A phenylalanine on a strand, flanked by other aromatic and aliphatic side chains, marks this site on the GIY-YIG domain-containing protein from Marinilabiliales bacterium. Beside it runs a helix bearing acidic residues. The binder is a 63-residue helical minibinder. All structures and binding effects described here are inferred by computation, not measured.

Target sequence: MKTMYVYILQCNDSTYYTGVTNDIERRLAEHSSGVNKTCYTYKRRPVKLLFFESYSDAVIAIEYEKKIKRWSRRKKEALIKGEYESLPKLSKKHFKS

Starting binder, the first baseline: QELTPEQKEIIIRQLALIALRAMRAKGLMKPSNLRRLRRAFSRARRNADVKFFIREIEEILNQ

Co-folded model of the target and the binder:
Amino acid sequence: MKTMYVYILQCNDSTYYTGVTNDIERRLAEHSSGVNKTCYTYKRRPVKLLFFESYSDAVIAIEYEKKIKRWSRRKKEALIKGEYESLPKLSKKHFKS
Amino acid sequence: QELTPEQKEIIIRQLALIALRAMRAKGLMKPSNLRRLRRAFSRARRNADVKFFIREIEEILNQ
């Protein structure tokens, strides 16, 4: 089992980017250096790490990233702040790290 | 394409804030955990070692 990380960046335009990776340091370096010019974050650098959570199950991590990505700004902000009472019921299972 | 030492310093500070928020949400704010986080933070800053700090945060949060 390989640890997966779900993370949230704040972009320079104050929008949020949600991602999943097995190597958060490398992924942050890629976002910051702009290696992928088609990535949402490329034109919106610099970016700031606001949240990460680790998962021992890659399928669960990928599923949660897909769901969190579609959340409203308010829900993402609640997750970042640890205010879980306002989040969808499924999200409480995300925090088994 | 690696992070600069300055970028690593910024990320290590961001990781500390993320860890504190997660520890508070999980009820893990006891003195021993806070001391461990502080020691890991200091070492990570000295060595510009982001991966080390992530692993230490995981160990605190997964206890």
């Amino acid at each position: 089992m390989k640890t997966m990380y779900v993370y949230i960046l704040q972009c320079n335009d104050s929008t949020y980017y949600t991602g999943v990776t097995n190597d958060i340091e490398r992924r942050l370096a890629e976002h910051s250096s702009g290696v992928n010019k088609t990535c949402y974050t490329y034109k919106r650098r610099p970016v700031k790490l606001l949240f990460f959570e680790s998962y021992s199950d890659a399928v669960i991590a990928i599923e949660y990233e897909k769901k969190i990505k579609r959340w409203s700004r308010r829900k993402k902000e609640a997750l970042i702040k640890g205010e879980y009472e306002s989040l969808p019921k499924l999200s409480k299972k995300h925090f088994k790290s | 394409q690696e992070l600069t030492p300055e970028q690593k310093e910024i990320i290590i500070r961001q990781l500390a804030l993320i860890a504190l928020r997660a520890m508070r949400a999980k009820g893990l704010m006891k003195p021993s955990n806070l001391r461990r986080l502080r020691r890991a933070f200091s070492r990570a800053r000295r060595n510009a070692d982001v991966k080390f700090f992530i692993r230490e945060i995981e160990e605190i949060l997964n206890q």

## Mutant 1: Q1P

What does proline do at the start of the binder's opening loop?

Result: Q1P is predicted to bind more weakly. Glutamine only grazes target A29, S33 and V35, while proline rests against S33, with the binder in a different pose.

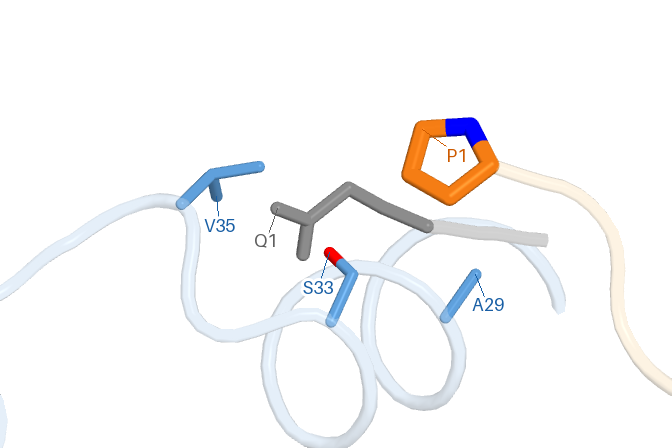
Q1P near target A29, S33 and V35 (blue), with the old side chain gray, the new one orange and the old binder laid onto the new pose. Here and below, any dashes link polar atoms that lie close in one sampled model; the text goes by what most predictions agree on, which may be fewer bonds.

## Mutant 2: L3I

Can isoleucine stand in for leucine in the same loop?

Result: L3I is expected to be a much weaker binder. Leucine lies against target A29, and isoleucine adds E25. Branching nearer the backbone may strain the loop, but the contacts do not explain the drop.

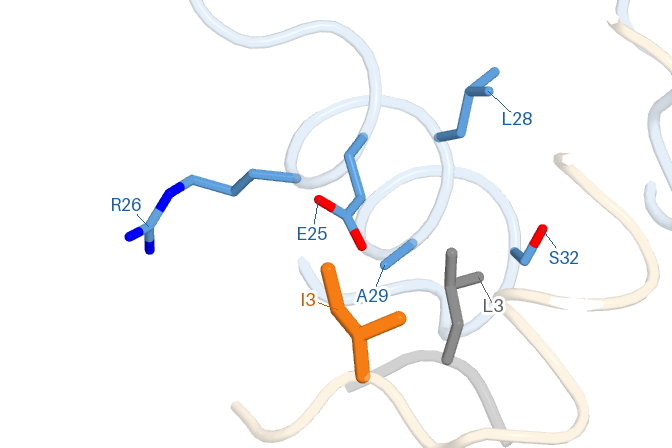
L3I beside target E25, L28 and A29.

## Mutant 3: I54V

What follows from shortening a hydrophobic side chain in binder helix 3?

Result: I54V is predicted to diminish binding. Valine keeps target Y5 and I24 but loses F52, suggesting that isoleucine's extra carbon fills useful space. Binder K51 also loses its salt bridge to target E25.

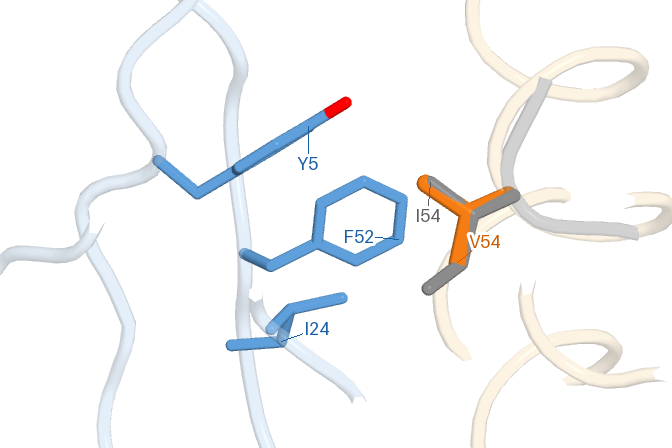
I54V with target Y5, I24 and F52.

## Mutant 4: L3I and A25G

How does the loop isoleucine fare alongside a glycine in binder helix 1?

Result: The pair underperforms badly in silico. Isoleucine again adds target E25 to A29, while glycine loosens alanine's contact with target G82 and Y84. Binder K26 gains target Y84, and binder K51 stops packing against target E25. L3I alone also does badly, so glycine's share is unclear.

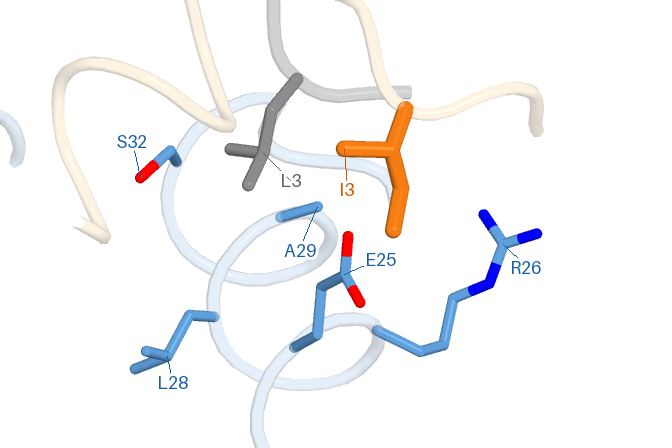
L3I near target E25, L28 and A29.

## Mutant 5: Q1M and E58Q

What if the binder begins with methionine and loses a charge in helix 3?

Result: The modelled interaction gets weaker. Methionine lies across target A29, E30, S33 and V35, a patch glutamine only skims. Binder residue 58 leaves target Y5 and hydrogen-bonds to S54 instead, and the pose shifts. Either mutation could contribute.

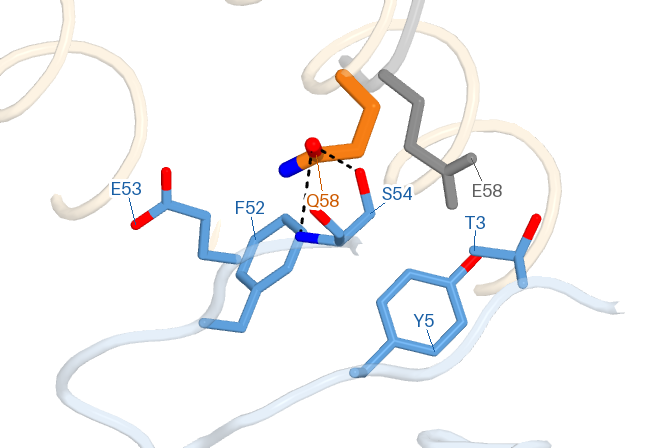
E58Q with target Y5, F52 and S54.

## Mutant 6: R21M

Can methionine replace an arginine in binder helix 1?

Result: R21M is expected to be a weaker binder. Arginine donates hydrogen bonds to the target backbone at L50 and I80. Methionine's side chain cannot, and merely brushes target I80 and K81, which probably explains the loss.

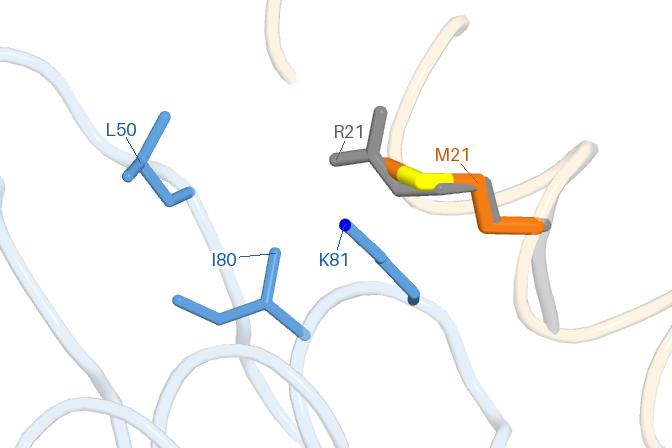
R21M beside target L50, I80 and K81.

## Mutant 7: Q1M

What does the N-terminal methionine do alone?

Result: Q1M underperforms in silico. Packing against target E30 and V35 replaces glutamine's faint contacts, so closer contact here is no guarantee of improvement.

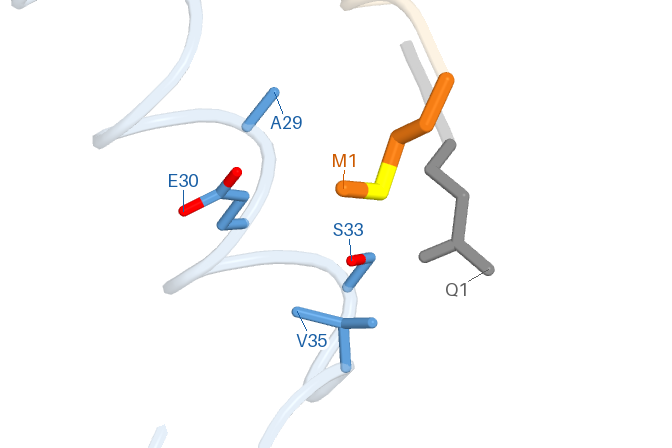
Q1M with target A29, E30, S33 and V35.

## Mutant 8: R43E

What happens when a charge in binder helix 2 is reversed?

Result: R43E is predicted to bind far more weakly. Neither side chain keeps contact with the target, yet the pose changes. An effect on the binder's fold or charge balance is possible, but the contacts offer no explanation.

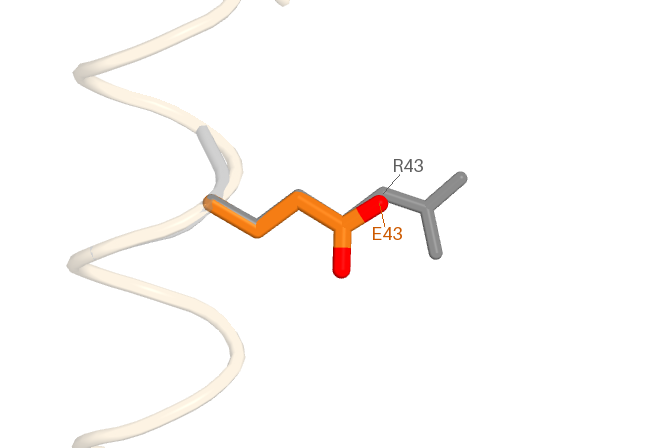
R43E, with the old binder laid onto the new pose and no target residue close enough to draw.

## Mutant 9: S42R

What about adding a positive charge one position earlier?

Result: S42R leaves predicted binding about the same. Neither serine nor arginine engages the target consistently. The starting design remains the baseline.

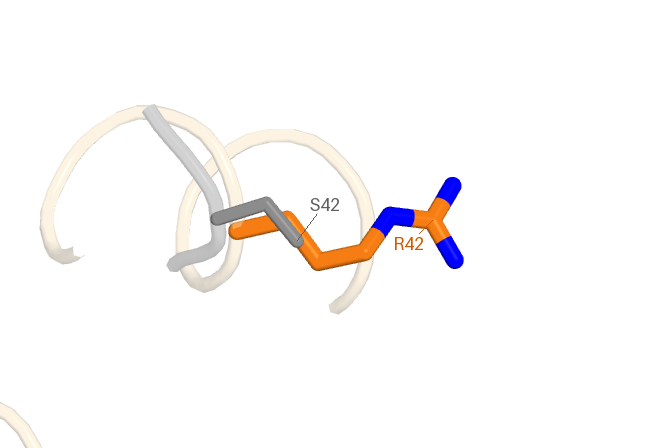
S42R, with no target residue near enough to show.

## Mutant 10: E58Y

Does an aromatic ring suit position 58 in binder helix 3?

Result: E58Y is predicted to diminish binding. Tyrosine keeps target S54 but, like glutamine, loses the hydrogen bond and packing with Y5, suggesting that this link matters. Binder R21 gains target K81, but binder K51 loses its salt bridge to target E25, and binder I57 leaves target F52.

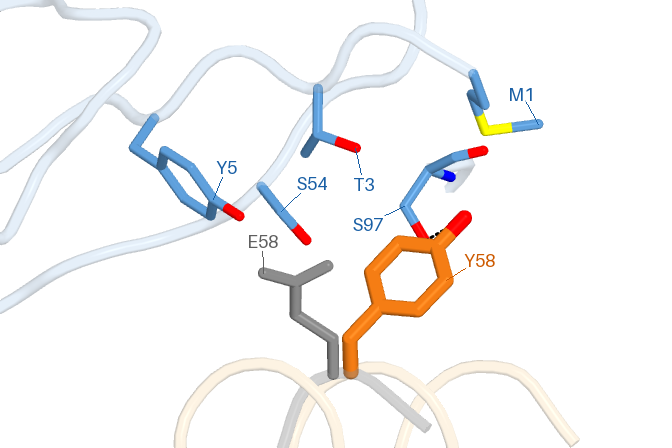
E58Y near target T3, Y5 and S54.

## Mutant 11: L3H

How does histidine compare with the binder's loop leucine?

Result: With L3H, the modelled interaction gets weaker. Histidine extends the packing from target A29 to E25 and L28 and hydrogen-bonds to A29's backbone. Losses elsewhere may outweigh this: binder K8 gives up its salt bridge to target E25, and binder Q14 and L15 lose their hold on target L49.

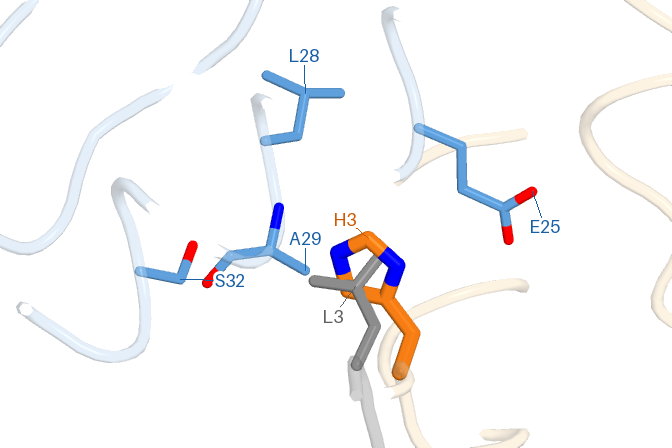
L3H with target E25, L28 and A29.

## Mutant 12: E2Q and Q7M

What comes of neutralizing a loop glutamate and placing methionine in binder helix 1?

Result: This mutant is expected to be a far weaker binder. Binder E2 and Q7 only skim target A29 and S32, respectively. The mutant cannot be placed reliably, so contacts cannot single out a cause.

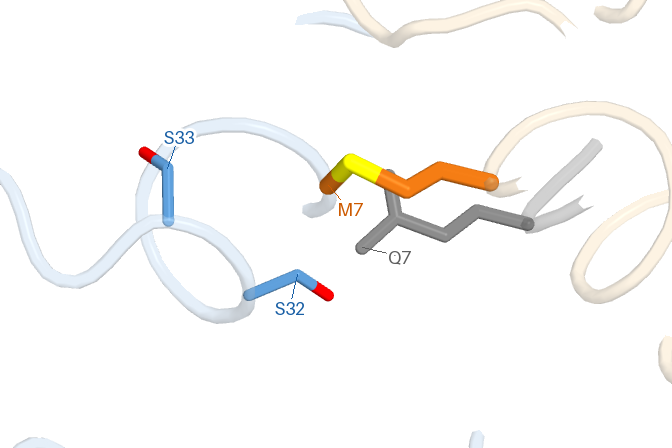
Q7M near target S32 and S33.

## Mutant 13: Q1P and Q7E

How does the N-terminal proline fare with a glutamate in binder helix 1?

Result: The pair is predicted to boost binding and becomes the baseline. Proline settles against target A29, E30 and V35, replacing glutamine's glancing contacts, while residue 7 still only brushes target S32. Binder L3 gains target L28, and binder K8 loses its salt bridge to target E25. Since Q1P alone underperforms, Q7E appears to matter in this pairing, though its contacts do not show why.

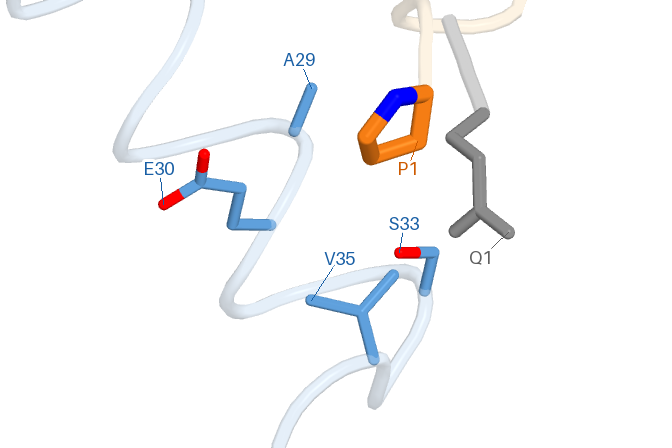
Q1P with target A29, E30, S33 and V35.

## Mutant 14: I18R

Can arginine replace an isoleucine midway along binder helix 1?

Result: I18R is predicted to bind much more weakly than the new baseline. Isoleucine nestles against target L49, L50, F51 and F52, whereas the mutant has no dependable pose. A long, charged side chain probably fits this hydrophobic stretch poorly.

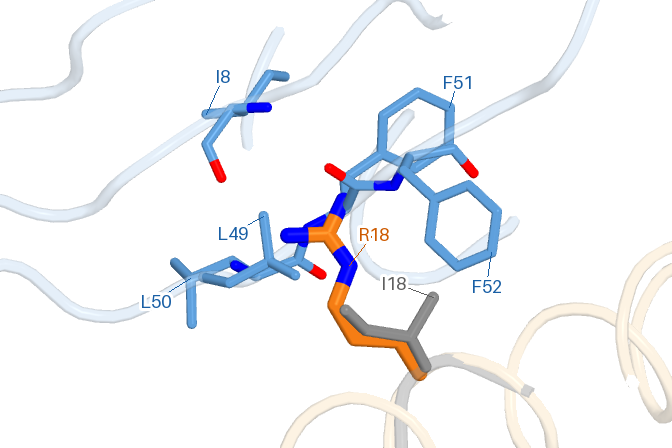
I18R laid onto the earlier design's pose, beside target L49, L50, F51 and F52.

## Mutant 15: E2K and I18D

What if that position takes aspartate while a loop charge is reversed?

Result: The modelled interaction gets far weaker. In a different pose, aspartate trades isoleucine's hydrophobic partners for target E53 and S54, hydrogen-bonding to S54's side chain and backbone. Binder residue 2 loses its faint contact with target A29. Charge again seems unsuitable at binder position 18, though E2K may contribute.

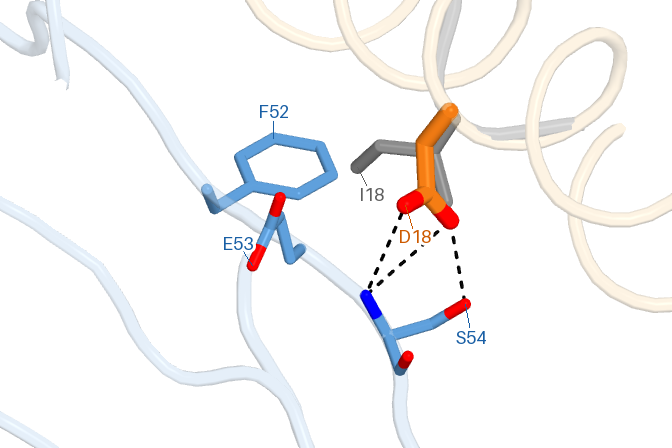
I18D near target F52, E53 and S54, with the old binder laid onto the new pose.

## Mutant 16: L3K

What does lysine do in place of the binder's loop leucine?

Result: L3K underperforms severely in silico. The baseline's leucine sits against target E25, L28 and A29, while the mutant's placement is uncertain. Together with L3I and L3H, this suggests that both leucine's shape and its nonpolar character matter.

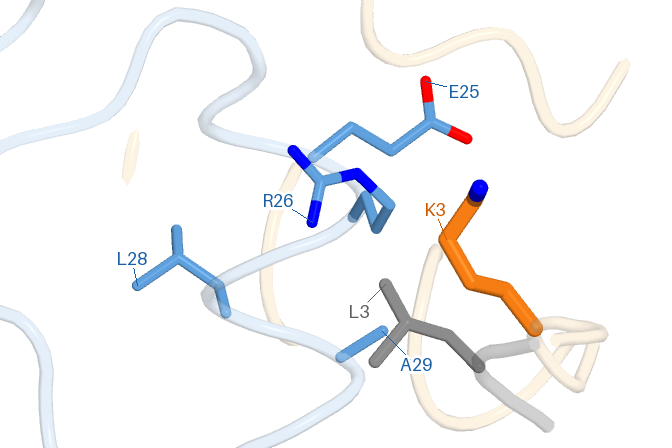
L3K beside target E25, L28 and A29.

## Mutant 17: A22K

What happens when an alanine in binder helix 1 becomes lysine?

Result: A22K is predicted to bind more tightly and joins the baseline. Alanine makes no lasting target contact. Lysine lies along target F51, hydrogen-bonds to F52's backbone and forms a salt bridge with E53, so its hydrocarbon stem and charged tip both seem useful. Binder E7 gains a hydrogen bond to target S32, binder E58 swaps packing for a hydrogen bond at target S54, and binder I57 leaves target F52.

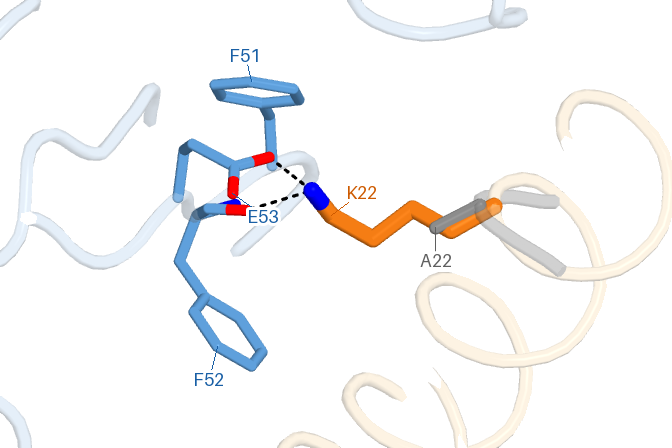
A22K with target F51, F52 and E53.

## What the target wants

The best design carries Q1P, Q7E and A22K. It is expected to be a much stronger binder than the start, and its interface is modelled with confidence.

Final sequence: PELTPEEKEIIIRQLALIALRKMRAKGLMKPSNLRRLRRAFSRARRNADVKFFIREIEEILNQ

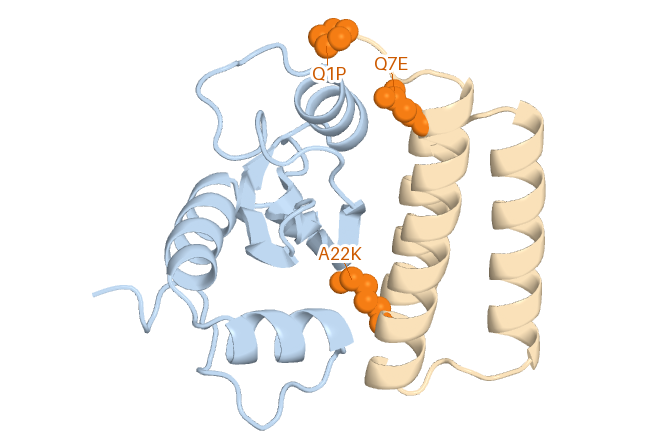
The final complex, with the target pale blue, the binder pale orange and side chains that differ from the start as orange spheres.

The predictions favor a hydrophobic center: binder L15, I18 and I54 around target F52, with binder L3 and I11 against target L28. Among the residues tried, they prefer leucine at binder position 3 and isoleucine at 18 and 54.

Around this center, they favor polar side chains with specific partners. Binder Q14 and R21 hydrogen-bond to the target strand's backbone, binder K22 pairs with target E53, binder K51 with target D23 and E25, and binder E58 with target Y5. Proline at binder position 1 is favored alongside glutamate at 7, but not alone.

On the binder, the predictions argue against charge at 18, shortening 54, replacing L3 or E58, and removing the hydrogen-bond donors at 21. They also disfavor reversing the charge at 43, even though it lies outside the interface.